# Fitting a nanobody to an EthD family reductase

The chemical problem at this site is a surface of mixed character. The target, an EthD family reductase from Sphingomonadales, offers a largely apolar helical stretch beside a polar loop, so a binder has to cover hydrocarbon without stranding charges or backbone groups. All structures and binding changes here are computed predictions, not observations.

Target sequence: MATISVIYPQGEQAEFDFEYYQSQHLPLLTQRWGPMLAGVEALRGTATPDGREAPYLAIALLRFTSIEALKAATGGEHAAEIFADIPKFTNVRPIVQINEQVPYPARPRGLSA

Starting nanobody: QVKLEESGGGLVQAGRSLRLSCAASEHAWNAYLMGWFRQAPGKERESVAVIVTDFGLTSYADSVKGRFTISRDNAKKTLYLQMNSLKPEDTAVYYCAALGLRGREYDSWGQGTQVTVSS

The two are predicted to dock like this:
């Protein structure tokens, strides 16, 4: 499972139109990349655990069915359209990276107490 | 000081090629998006090609896909539009533009360069 994280840092005079993001940008992303996606999580930053301003306005996690699907999406004809839509909802320059899942430790199969 | 300056326009026969250049100031070069736009007489300005600068991702209008290529030379701070297989319909004033995200709109524009494609 390969994931793209798109992170929008908080900053002075940062703007983020969550209505456009939800109603226009996320639908665009799923319409263009839907066959290659296993899931999308979009998170709005609210606060640090001690109640201070969240350091990130928003975080999106785009889970792809495989690394091959991720490469096809980002190397395909729609990638620029999706990333060029960003100015429609924010003045924040995103931080983008490709991630692999760190496996969660599984309980050994066949273990008997 | 001039932020974006286009060159390379001219009169060219249909089927031939032309390469447009856009020299950018250091400030304009750091934009999030850069692109080429065109405006034919009596028509609205339309996007031709856009590049997402941080990732090198390119997008093209359907009418130019496969014929036009946008590219950047970081050392020369120059944006290019290679236009192959030109058609009379490509006749327009071509503009270079840059979008720094702070304004969320294209906030730097060149003066334009005329491209005329004869049949």
């Amino acid at each position: 499972m390969a994931t793209i994280s798109v992170i929008y840092p908080q900053g002075e005079q940062a703007e983020f139109d969550f209505e456009y993001y939800q109603s226009q940008h996320l639908p665009l992303l799923t319409q263009r990349w839907g066959p290659m996606l296993a899931g999308v999580e979009a998170l709005r930053g609210t606060a640090t655990p001690d109640g201070r301003e969240a350091p990130y306005l928003a975080i999106a996690l785009l889970r792809f069915t495989s690394i091959e699907a991720l490469k096809a999406a980002t190397g395909g004809e729609h990638a620029a359209e999706i990333f060029a839509d960003i100015p429609k909802f924010t003045n924040v320059r995103p931080i983008v990276q490709i991630n692999e899942q760190v496996p969660y430790p599984a309980r050994p199969r066949g273990l008997s107490a | 000081q001039v932020k974006l300056e286009e060159s390379g326009g001219g009169l060219v026969q249909a089927g031939r090629s032309l390469r447009l250049s856009c020299a950018a100031s250091e400030h304009a070069w750091n934009a999030y998006l850069m692109g080429w736009f065109r405006q034919a007489p009596g028509k609205e300005r339309e996007s031709v090609a856009v590049i997402v600068t941080d990732f090198g991702l390119t997008s093209y209008a359907d009418s130019v896909k496969g014929r036009f290529t946008i590219s950047r030379d970081n050392a020369k701070k120059t944006l290019y539009l290679q236009m192959n297989s030109l058609k009379p319909e490509d006749t327009a004033v071509y503009y270079c533009a840059a979008l720094g995200l702070r304004g969320r709109e294209y906030d730097s524009w060149g003066q334009g360069t005329q491209v005329t494609v004869s049949s």

Numbering is sequential along each chain, not by an antibody scheme. Initially, the binder's CDR2 covers target Ala79, Ala80 and Phe83, CDR1 lies by Pro87 and Pro94, and CDR3 follows Pro87 to Asn91. All three loops reach target Arg93. Each step mutates the reference, meaning the best design so far.

## Ala31→Val + Ser59→Thr + Arg104→Asn

This variant is predicted to bind more weakly than the starting design, which remains the reference. In CDR3, Arg104 lay along target Pro87, Phe89, Thr90 and Asn91; the shorter Asn holds none of them, and the binder shifts. Val31 keeps the backbone hydrogen bond to target Arg93, and Thr59 meets Ala79. Losing the arginine is the likeliest cause, though it is not isolated.

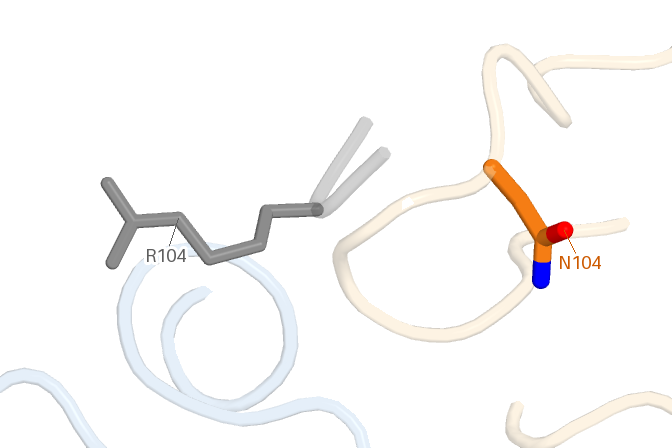
Arg104→Asn with the old binder laid onto the new pose: old side chain gray, new orange, and no target residue (otherwise blue) close enough to draw. Each close-up shows one of several predicted models, with close polar atoms joined by dashes; the text counts only contacts that most of the models share.

## Leu57→Phe

Predicted affinity is lower, so the mutation is dropped. The CDR2 ring keeps target Phe83 but trades Ala79 and Ala80 for Ile4, Thr74 and Val96. The pose moves and binder Leu99 and Arg104 leave target Pro87, which may outweigh the new packing.

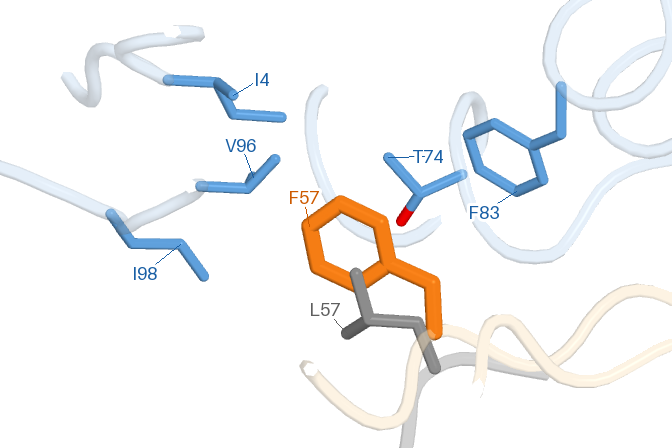
Leu57→Phe, old binder laid onto the new pose, with target Ile4, Thr74, Phe83, Val96 and Ile98.

## Tyr32→Trp + Leu57→Phe + Leu101→Ile

Together these strengthen predicted binding, and all three enter the reference. In CDR1, Trp32 gives up tyrosine's hydrogen bond to the target Phe83 backbone but adds Ile86 and Arg93 to its packing on Pro87 and Pro94. This time Phe57 keeps leucine's partners and adds target Thr74. Ile101 loses leucine's contacts with target Pro87, Asn91 and Arg93. Broader aromatic coverage may help, but no single mutation can take the credit.

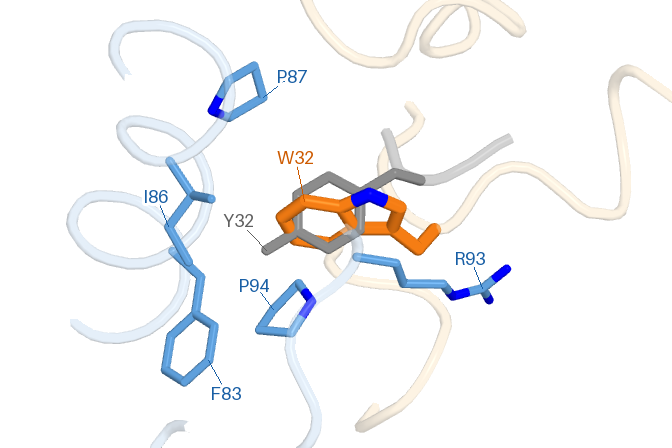
Tyr32→Trp among target Phe83, Ile86, Pro87, Arg93 and Pro94.

## Trp32→Tyr

The modelled complex is about as stable with this reversion, and Trp32 stays. Tyrosine gives up target Ile86 but regains the hydrogen bond to the Phe83 backbone. Either ring seems to suit the prolines here, so tryptophan alone is unlikely to explain the previous gain.

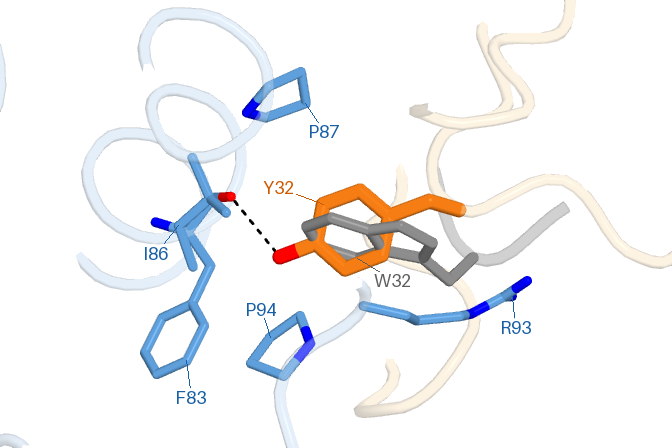
Trp32→Tyr with target Phe83, Ile86, Pro87, Arg93 and Pro94.

## Leu99→Val + Arg102→Tyr + Arg104→Ile

This CDR3 combination appears to compromise predicted binding severely and is discarded; it yields no reliable pose. In the reference, Leu99 rests on target Pro87 and Arg102 only grazes Asn91. Arg104 now forms a salt bridge with target Glu15 and hydrogen bonds to the Pro87 and Lys88 backbone, neither of which an isoleucine side chain can supply.

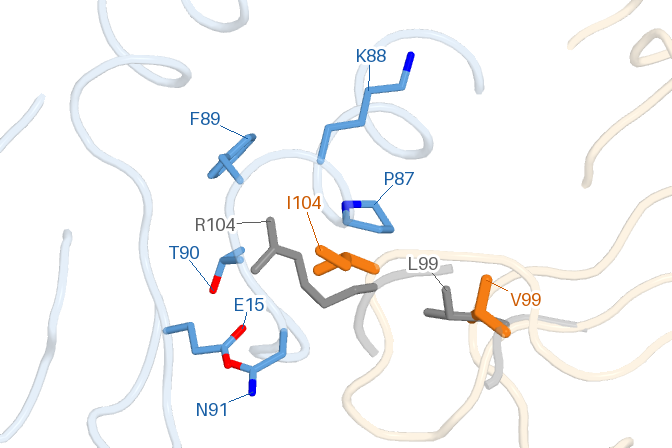
Arg104→Ile and Leu99→Val, laid onto the earlier pose, with target Glu15 and Pro87 to Asn91.

## Gly103→Ser

Serine here hurts predicted binding and is not kept. The CDR3 glycine skims target Pro87, Thr90 and Asn91, whereas serine skims only Pro87, and binder Leu33 loses that proline. These marginal changes do not clearly explain the result.

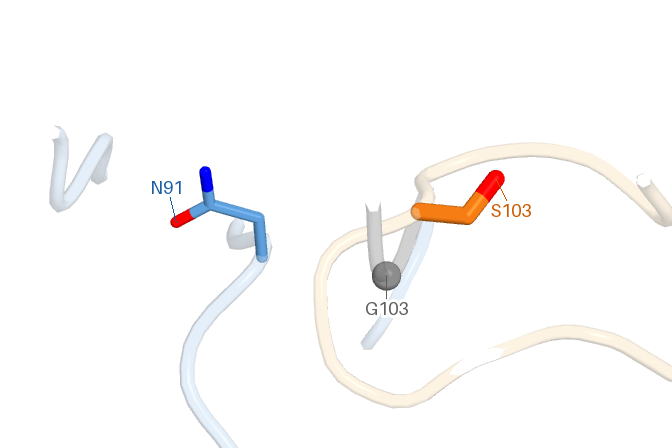
Gly103→Ser beside target Asn91.

## Phe57→Tyr + Ser59→Arg + Arg104→Met

This binder is predicted to bind far more weakly, with no trustworthy pose, and is set aside. It puts a hydroxyl on the ring covering the target helix and a long cation where Ser59 touched target Ala80. Methionine keeps much of Arg104's length but not its charge. Any of these could be responsible.

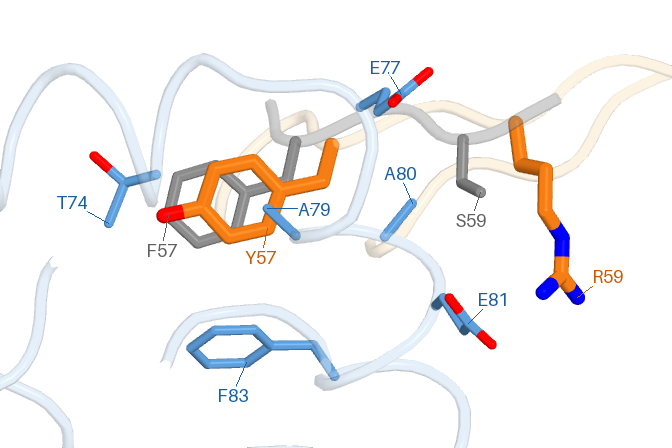
Phe57→Tyr and Ser59→Arg with target Thr74, Glu77, Ala79, Ala80, Glu81 and Phe83.

## Leu99→Phe

Computed affinity falls sharply, so Leu99 stays. Leucine rests on target Pro87, while phenylalanine finds no lasting partner. The pose shifts, binder Leu33 also leaves Pro87, and Arg104 loses its salt bridge to target Glu15. The ring probably fits poorly enough to unsettle its neighbours.

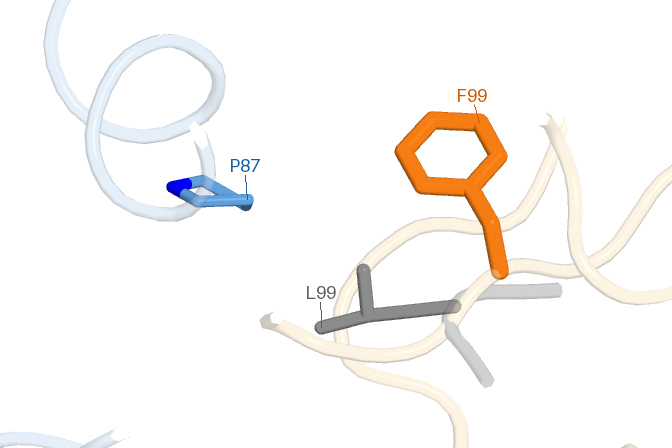
Leu99→Phe next to target Pro87.

## Val52→Thr + Leu99→Pro + Arg102→Ser

These mutations greatly weaken predicted binding and are rejected. In CDR2, the more polar Thr52 keeps target Phe83 but loses Ala80, and Ser102 gives up a faint contact with Asn91. Pro99 still touches target Pro87, yet binder Trp32 and Leu33 leave it as the pose moves. Proline may distort the base of CDR3.

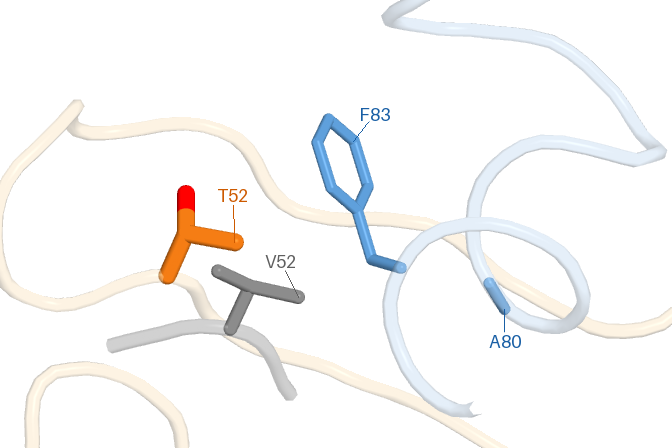
Val52→Thr with target Ala80 and Phe83.

## Ala31→Gly + Trp32→Tyr + Phe57→Leu

Modelled stability is essentially unchanged, as is the reference. Gly31 only brushes target Arg93, Tyr32 again bonds to the Phe83 backbone, and Leu57 covers the helix without reaching Thr74. The larger rings thus look dispensable. That hints at a role for Ile101 in the earlier gain, although Gly31 clouds the comparison.

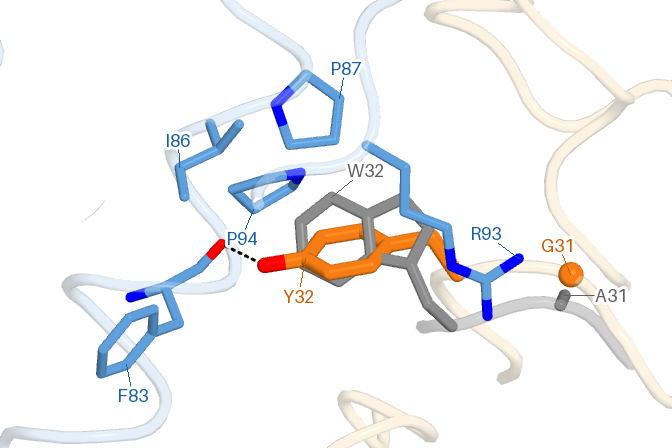
Trp32→Tyr and Ala31→Gly with target Phe83, Ile86, Pro87, Arg93 and Pro94.

## Leu33→Gly + Phe55→Lys + Gly103→Glu

Predicted binding suffers badly, no dependable pose emerges, and the set is dropped. Glycine removes the CDR1 side chain covering target Ala84 and Pro87, lysine replaces the CDR2 ring on Val96, and glutamate brings charge near Asn91. Lost apolar packing is a plausible cause.

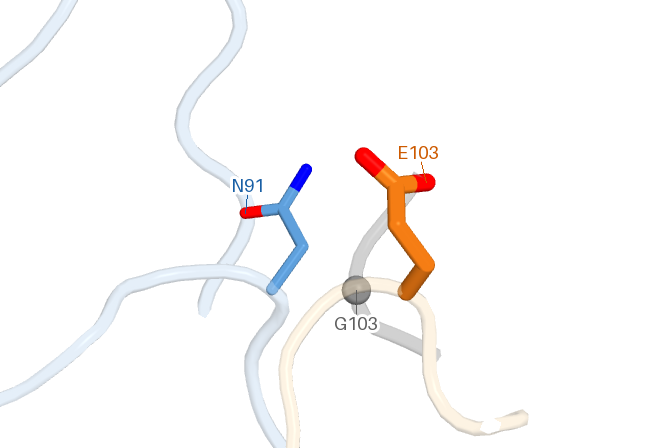
Gly103→Glu near target Asn91.

## Asp54→Phe + Arg102→Lys + Arg104→Asn

This trio does great harm to predicted binding and is abandoned, again without a credible pose. Lys102 conserves a peripheral charge, but the other mutations remove the salt bridges from binder Asp54 to target Arg93 and from binder Arg104 to target Glu15, probably the greater cost.

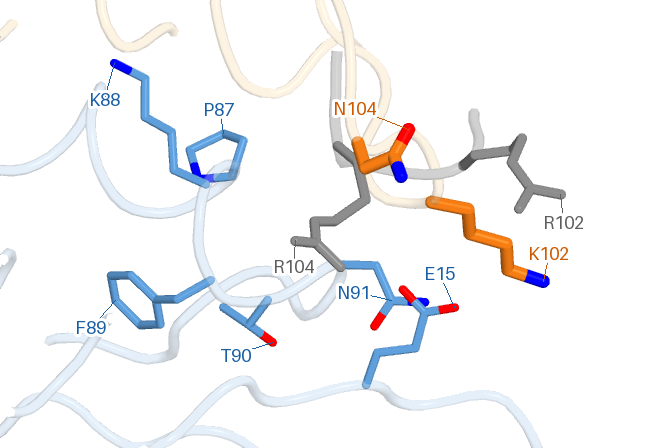
Arg104→Asn and Arg102→Lys, laid onto the earlier pose, with target Glu15 and Pro87 to Asn91.

## Trp32→Gln + Ser59→His + Gly103→Phe

The variant is expected to bind far more weakly; it cannot be placed reliably and is not kept. Glutamine lacks the flat ring that covered target Ile86, Pro87, Arg93 and Pro94, while His59 and Phe103 add bulk near Ala80 and Asn91. Their separate effects are unresolved.

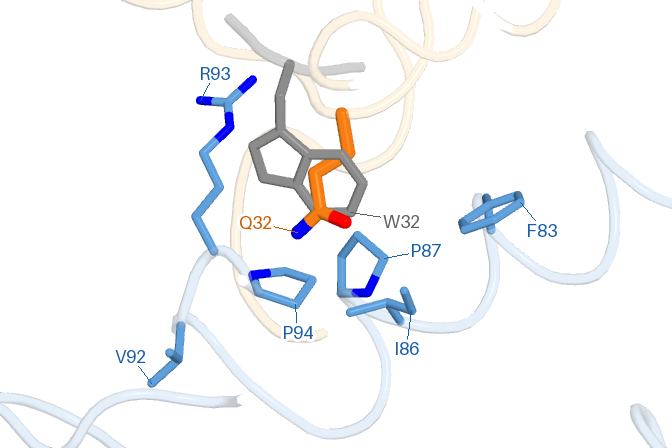
Trp32→Gln with target Phe83, Ile86, Pro87, Val92, Arg93 and Pro94.

## Gly103→Tyr

Predicted affinity is higher, and Tyr103 joins the reference. Glycine skimmed the target loop, and tyrosine makes no persistent contact at all. Elsewhere, binder Ala31 bonds through backbone to target Arg93, and Trp32 and Phe55 engage Phe83. The latter contacts also appeared with Ser103, so they do not account for the gain.

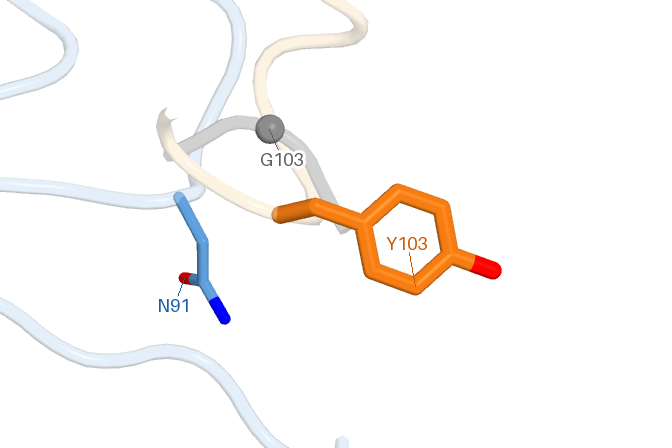
Gly103→Tyr beside target Asn91.

## Asp54→Asn + Phe55→Tyr + Arg104→Val

These mutations sharply weaken predicted binding, leave the pose undetermined and are discarded. Asn54 keeps the shape but not the charge that paired with target Arg93, and Val104 cannot pair with Glu15. Tyr55 adds a hydroxyl to the ring on target Phe83 and Val96. Charge loss is again the natural suspect.

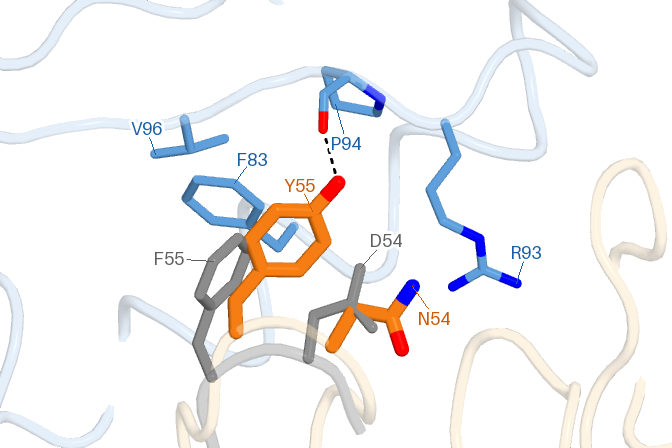
Phe55→Tyr and Asp54→Asn with target Phe83, Arg93, Pro94 and Val96.

## Gly100→Asp

The modelled complex is stabilized, and Asp100 is carried forward. Neither residue makes lasting contact with the target, so contacts offer no explanation. Replacing glycine might restrain CDR3, but that is conjecture.

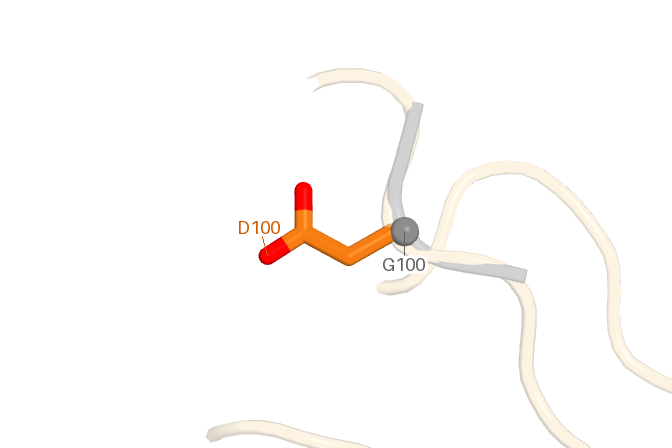
Gly100→Asp, with no target residue close enough to draw.

## Thr53→Asp + Asp54→Glu + Phe57→Val

This CDR2 set appears to cost much of the predicted binding and is rejected. Glu54 preserves the salt bridge to target Arg93, but Asp53 loses threonine's hydrogen bond to it. The short Val57 keeps target Ala79 and Phe83 while releasing Thr74 and Ala80. Extra negative charge evidently cannot make up for the poorer fit.

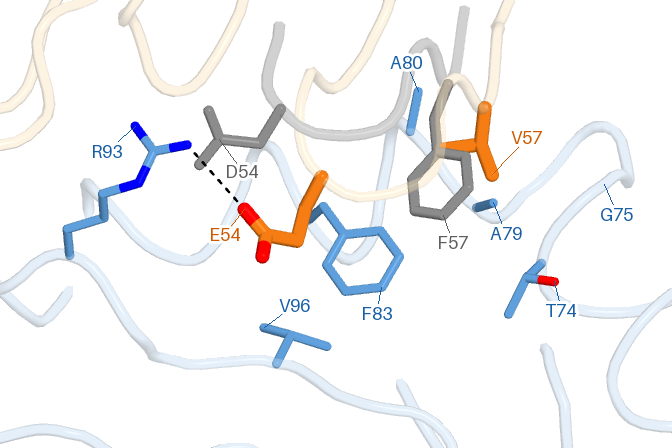
Phe57→Val and Asp54→Glu with target Thr74, Ala79, Ala80, Phe83, Arg93 and Val96.

## Asn30→Leu

This mutation makes little difference to predicted binding, and Asn30 stays. Both residues hydrogen-bond to target Arg93 through backbone, which probably explains why this CDR1 side chain matters little.

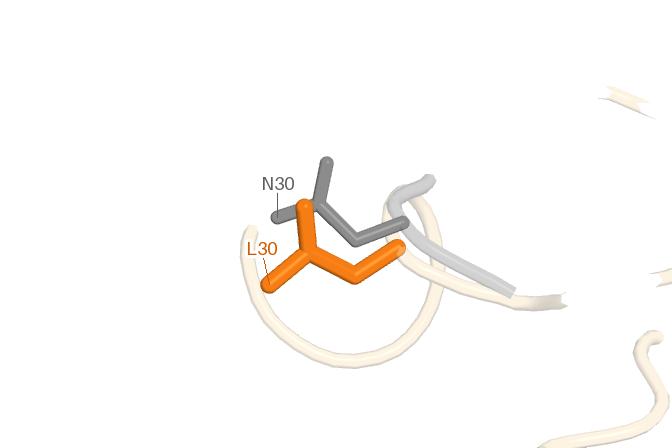
Asn30→Leu, with no target residue close enough to draw.

## What this target wants

The best design carries Tyr32→Trp + Leu57→Phe + Gly100→Asp + Leu101→Ile + Gly103→Tyr. It is predicted to bind far better than the start, with a confidently modelled interface.

Final nanobody: QVKLEESGGGLVQAGRSLRLSCAASEHAWNAWLMGWFRQAPGKERESVAVIVTDFGFTSYADSVKGRFTISRDNAKKTLYLQMNSLKPEDTAVYYCAALDIRYREYDSWGQGTQVTVSS

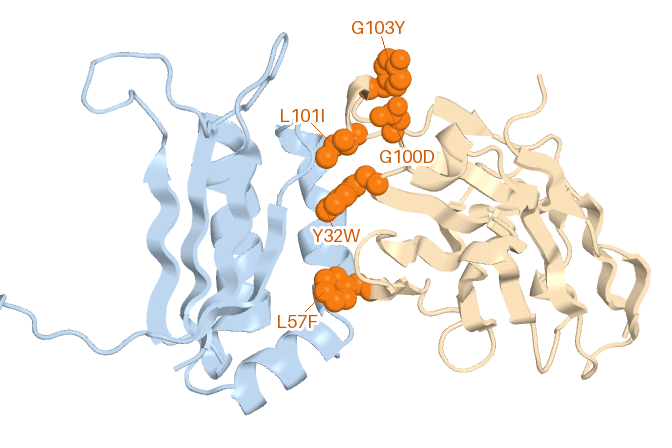
The final complex, target pale blue and binder pale orange, with side chains that differ from the start as orange spheres.

The predictions favor apolar cover on the target helix: binder Val52, Phe55 and either Phe or Leu at 57 around target Phe83, with Leu33 on Ala84. Around target Pro87 they favor Trp or Tyr at binder position 32, Leu at 99, and Ile101, which in the final model reaches Pro87 and Asn91 to Arg93.

On the polar side, they favor binder Thr53 and Asp54 against target Arg93, and binder Arg104 bridging to Glu15 while bonding to the target backbone. Every variant lacking Asp54 or Arg104 fares worse, though always alongside other mutations. Binder Lys65, in the framework, also pairs with target Glu77.

Binder Asp100 and Tyr103 help in the models without steady target contacts, and position 30 tolerates leucine. The predictions argue against Phe at 99, Ser at 103, and combinations that remove the salt bridges or strip away the apolar cover. They also caution that context matters: Phe57 loses alone yet belongs to the best design.